The target was antibiotic biosynthesis monooxygenase from Pseudomonadota.

Target sequence: MIREIAQLVIYPSKEAEFLQAVGQAVPIFQAAEGCHGMSLERVIETPGMYRLHVLWETLEAHTETFRNSDGFQEWRALAGPFFTQAPSVDHSEPVVPGFGA

Starting minibinder sequence: GLPPDSPEFRAQLANFAAISRRTFRDDPEKSEAVIRYGEEFASSLDFADLLKLMRAAKKASSPEEIRALFERRVAELRRQ

Every structure and effect described here came from a computational prediction, and none was measured.

The first mutant, L51F, enlarged a leucine on the binder's third helix that rested against the target's P27 and I28. The predicted result was a large loss of affinity relative to the parent, here the starting design. The mutant could not be placed reliably on the target, perhaps because the ring was too bulky for the space.

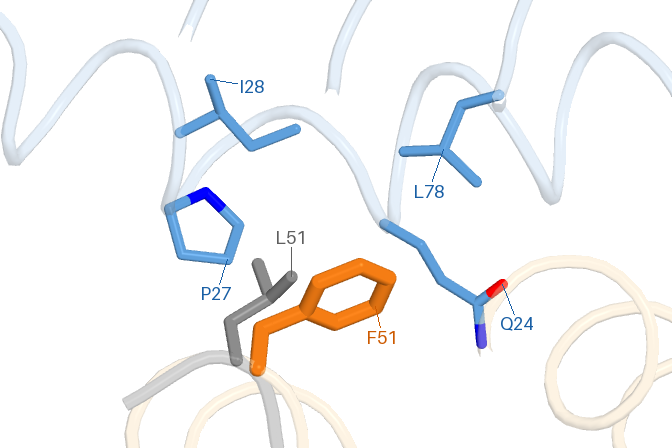
L51F overlaid on the parent's pose, with the old side chain in gray, the new one in orange and target residues Q24, P27, I28 and L78 in blue. Each close-up shows one of several predicted models, with close polar atoms joined by dashes; only those that persist from model to model count as bonds in the text.

R22A, on the first helix, removed an arginine that hydrogen-bonded to the target's Q73 and lay against A77. This mutant was predicted to bind better and became the parent. The alanine only grazed A77, which suggests that accommodating the long, charged arginine had cost more than its hydrogen bonds returned.

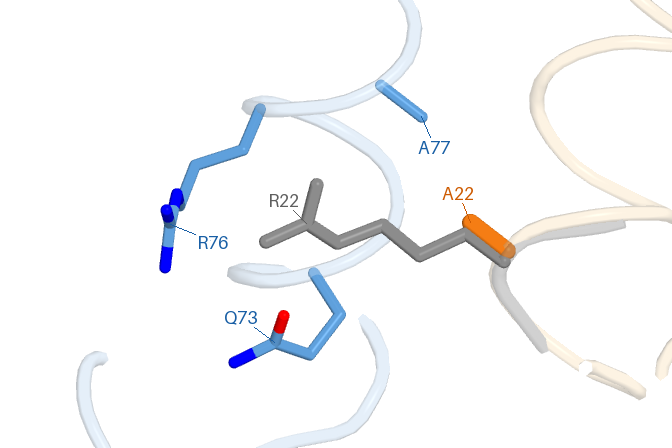
R22A with target residues Q73, R76 and A77.

A22D put a negative charge in place of that lightly touching alanine. Next to the parent, the mutant was expected to bind far worse. Aspartate pressed against the target's A77, while the binder's L51 lost contact with the target's P27. A carboxylate probably fit poorly beside a nonpolar methyl group.

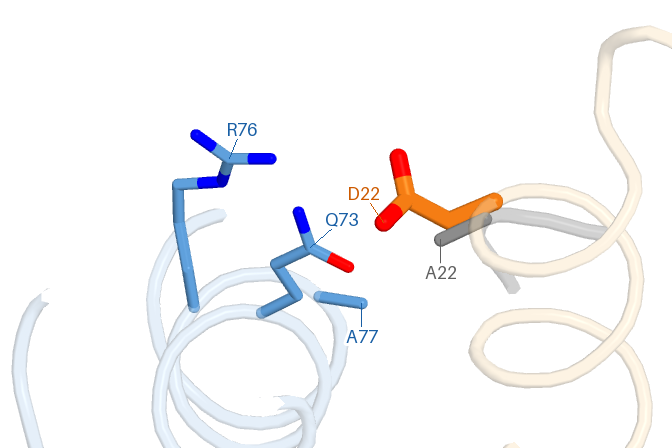
A22D with target residues Q73, R76 and A77.

L51F was then tried in the R22A parent, where the leucine touched the target's E74 as well as P27 and I28. It ranked far lower for predicted binding. Again no dependable binding geometry emerged, pointing to a problem with phenylalanine in either background.

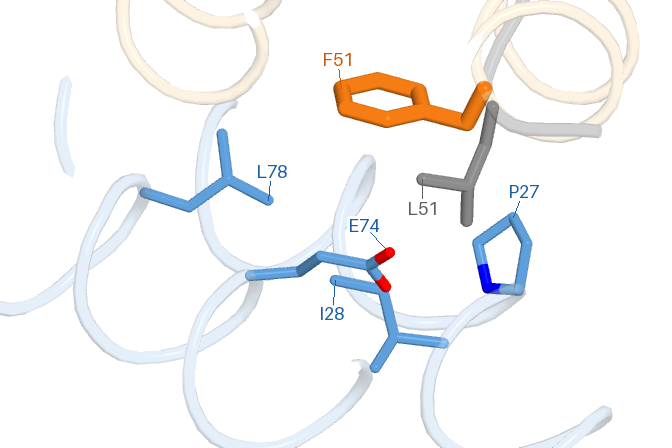
L51F overlaid on the parent's pose, with target residues P27, I28, E74 and L78.

K58W replaced a third-helix lysine that formed a salt bridge with the target's D70. Its computed affinity trailed the parent's by a wide margin, and its position on the target was uncertain. Tryptophan could not supply the charge pairing, and its bulk may have added a further penalty.

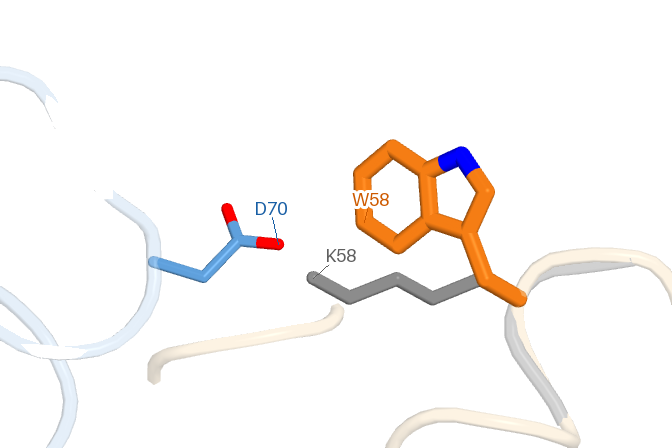
K58W overlaid on the parent's pose, with target residue D70.

K58A cut the same salt-bridging lysine back to a methyl group. The model suggested that this hindered recognition of the target. Alanine made no consistent contact, and with both a small and a large neutral replacement falling short, the positive charge facing the target's D70 seemed to matter.

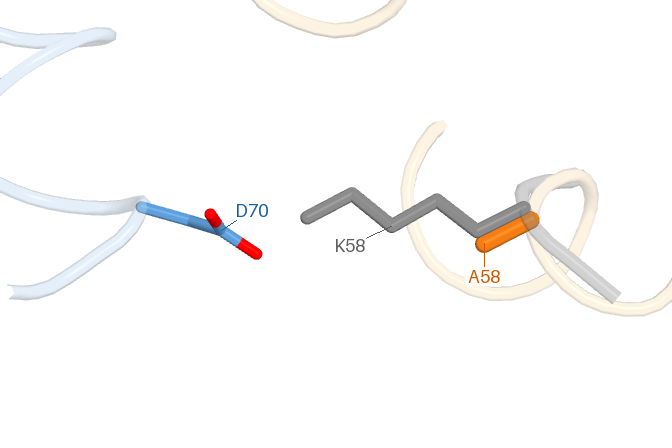
K58A with target residue D70.

A22Y placed an aromatic ring where alanine had brushed the target's A77. Predicted affinity fell sharply relative to the parent. Tyrosine leaned on the target's Q73 and hydrogen-bonded to it, much as arginine had. Reaching Q73 apparently did not repay the cost of a large side chain here.

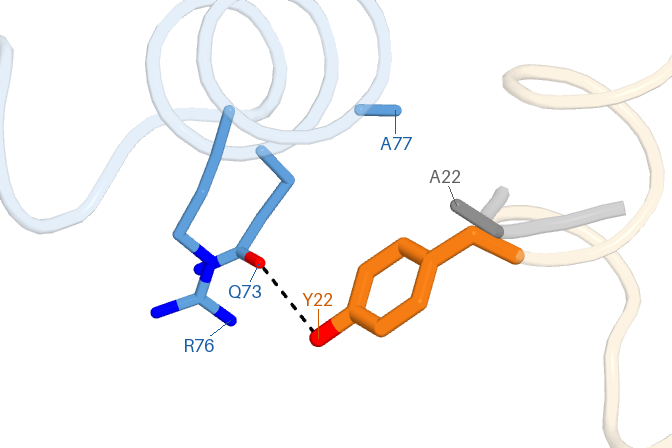
A22Y with target residues Q73, R76 and A77.

N15S shortened a first-helix asparagine that hydrogen-bonded to the target's Q24 and sat against L78. The mutant was expected to bind much worse. Serine scarcely reached either residue, and although the binder's A11 settled against the target's Q20, the binder's E8 and Q12 lost their hydrogen bonds to Q20 and Q24, respectively. Asparagine may have held this whole stretch of helix in position.

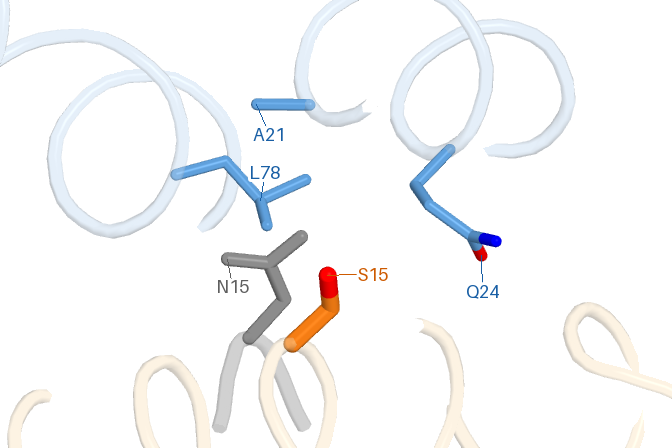
N15S with target residues A21, Q24 and L78.

L51H put a polar ring in place of the leucine lying against the target's P27, I28 and E74. Compared with the parent, it bound far worse in the model, with no trustworthy pose. Together with the phenylalanine results, this suggested that the patch suited a branched, nonpolar side chain better than a flat ring.

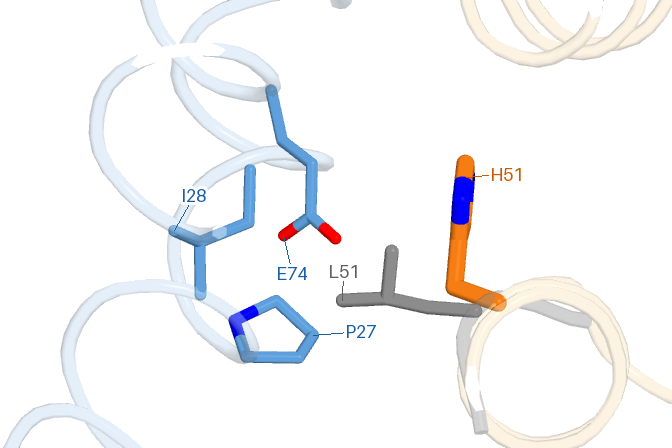
L51H overlaid on the parent's pose, with target residues P27, I28 and E74.

A18L enlarged another first-helix alanine that just reached the target's A77. It ranked below the parent for predicted binding. Leucine made fuller contact with A77, but the binder's Q12 lost its hydrogen bond, and its E8 and F47 no longer nestled against the target's Q20 and L78, respectively. The added bulk may have nudged the binder out of alignment.

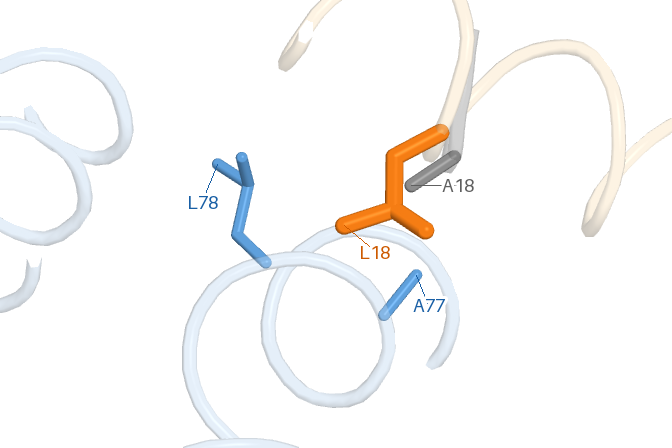
A18L with target residues A77 and L78.

A11Q lengthened a first-helix alanine that skimmed the target's Q20. Its computed affinity exceeded the parent's, and the mutation was carried forward with R22A. Glutamine lay along the target's E17 and Q20, although the binder's F47 slipped off the target's L78. A longer polar side chain plausibly covered this polar surface better.

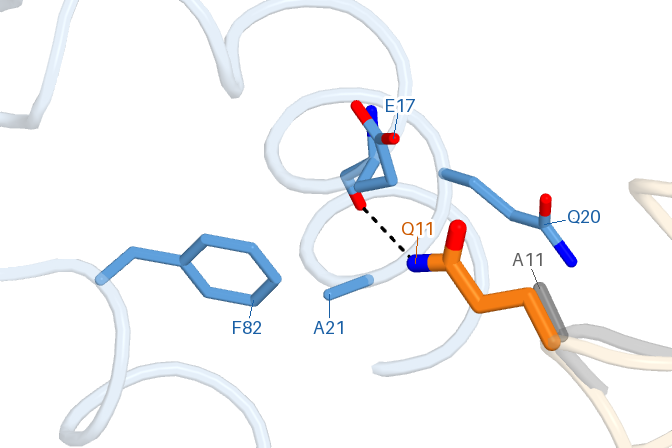
A11Q with target residues E17, Q20, A21 and F82.

A22P swapped the alanine at position 22, in faint contact with the target's A77, for proline. The model suggested that recognition was essentially unaffected, so alanine stayed. Proline had no persistent target contact, while the binder's F47 returned to the target's L78. A compact, uncharged residue appeared to be enough at this position.

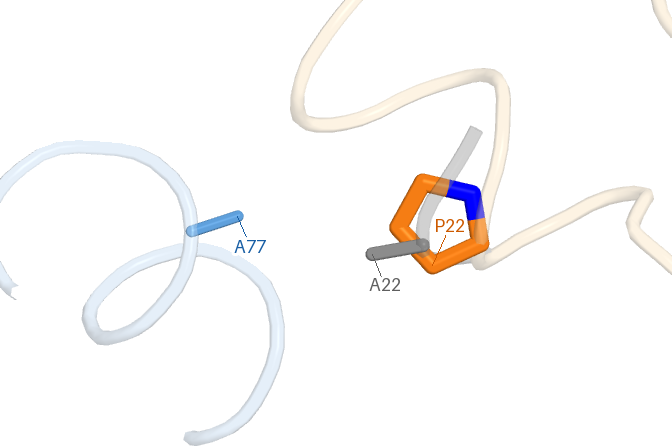
A22P with target residue A77.

M54K replaced a third-helix methionine that rested on the target's E74. The binder showed a predicted gain in affinity, and this mutant became the parent. Lysine kept the contact and added a salt bridge to E74, while the binder's F47 regained the target's L78. The charge pairing was the likelier cause, since F47 had also returned in A22P without a net benefit.

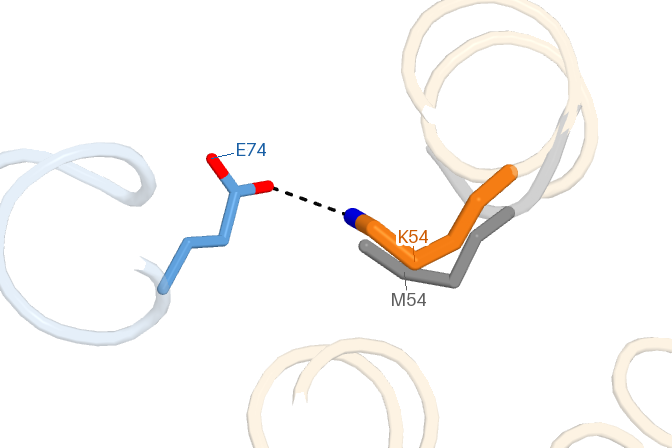
M54K with target residue E74.

N15R put a long, charged side chain in place of the asparagine that contacted the target's Q24 and L78. The mutant was predicted to bind far worse. Arginine kept those contacts, reached the target's Q20 and A21, and hydrogen-bonded to the backbone of E17. However, the binder's Q11 lost the bond it made to that backbone in the parent, and its E8 let go of Q20. Arginine seemed to gain its contacts at its neighbors' expense.

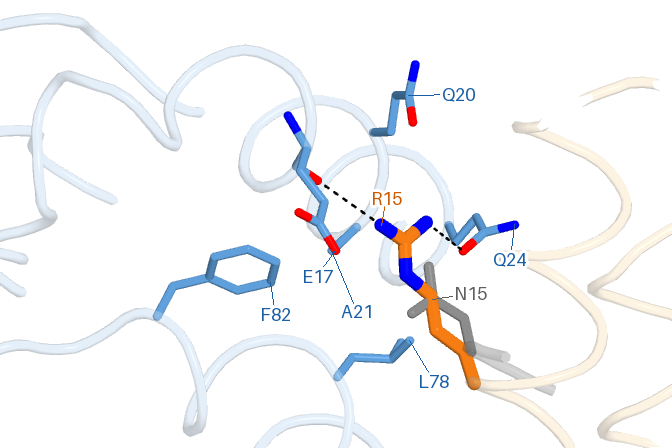
N15R with target residues E17, Q20, A21, Q24, L78 and F82.

I19K introduced a charge where a first-helix isoleucine sat against the target's E74 and L78. Benchmarked against the parent, it ranked far lower for computed binding and could not be positioned with confidence. Even with an acidic residue nearby, lysine was probably a poor substitute for nonpolar contact with L78.

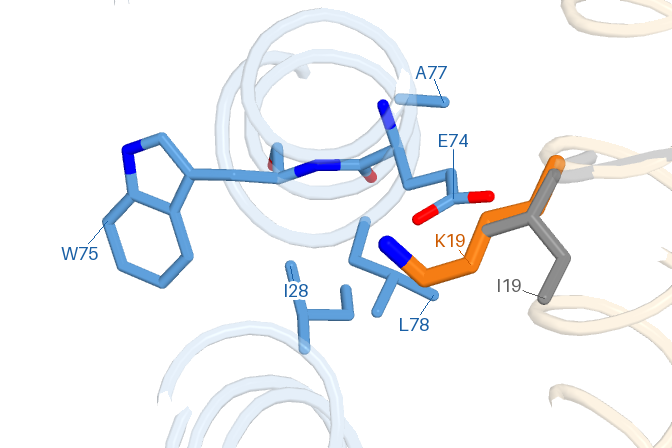
I19K overlaid on the parent's pose, with target residues I28, E74, W75, A77 and L78.

Q12N removed one methylene from a first-helix glutamine that lay against the target's Q24 and hydrogen-bonded to it. Its predicted affinity trailed the parent's. Asparagine kept the hydrogen bond but lost the close packing, as did the binder's E8 at the target's Q20. Glutamine's length therefore seemed to matter along with its amide.

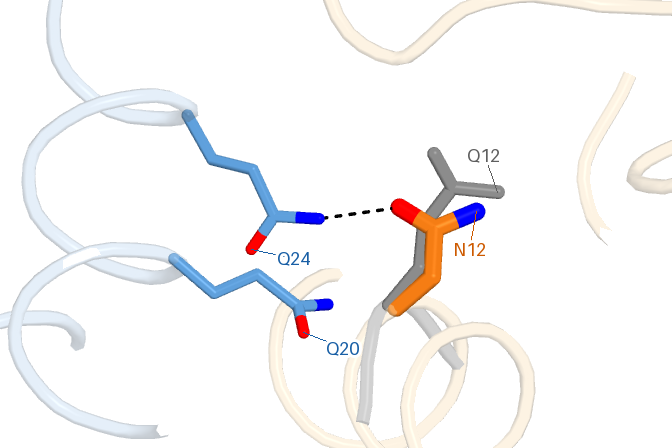
Q12N with target residues Q20 and Q24.

E32D shortened a second-helix glutamate that had no lasting contact with the target. The model suggested little effect on recognition, and the parent was kept. Aspartate also stayed clear of the target, which likely explains why this conservative swap was tolerated.

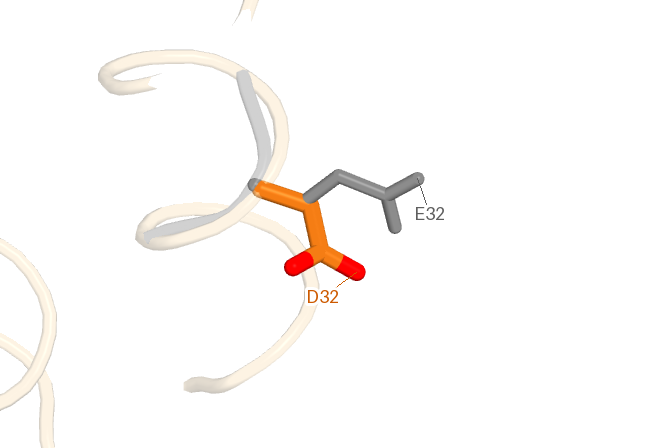
E32D, with no target residue close enough to be drawn.

The best design was A11Q/R22A/M54K. It had a confidently modelled interface and was predicted to bind far better than the starting design.

Final sequence: GLPPDSPEFRQQLANFAAISRATFRDDPEKSEAVIRYGEEFASSLDFADLLKLKRAAKKASSPEEIRALFERRVAELRRQ

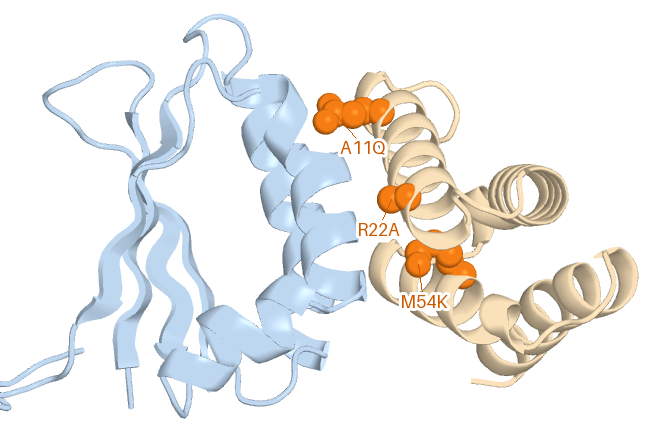
The final complex, with the target in pale blue, the binder in pale orange and the A11Q/R22A/M54K side chains as orange spheres.

The predictions favored a binder that met this target's helices with three kinds of chemistry. On the first helix, the amides of Q11, Q12 and N15, helped by E8, engaged the target's polar E17, Q20 and Q24. Length appeared important, with glutamine preferred at 11 and 12 and asparagine at 15. The binder's nonpolar I19, F47, A48 and L51 covered the target's P27, I28 and L78, although positions 47 and 48 were never varied. On the third helix, the positive charges of K54 and the untested R55 paired with the target's E74, and K58 paired with D70.

At the binder positions near the target's A77, the predictions favored staying small, with alanine at 18 and a compact, uncharged residue at 22. They argued against rings at 51, lysine at 19 and loss of the charge at 58. They also argued against adding contacts for their own sake, especially where a larger side chain cost its neighbors their hydrogen bonds.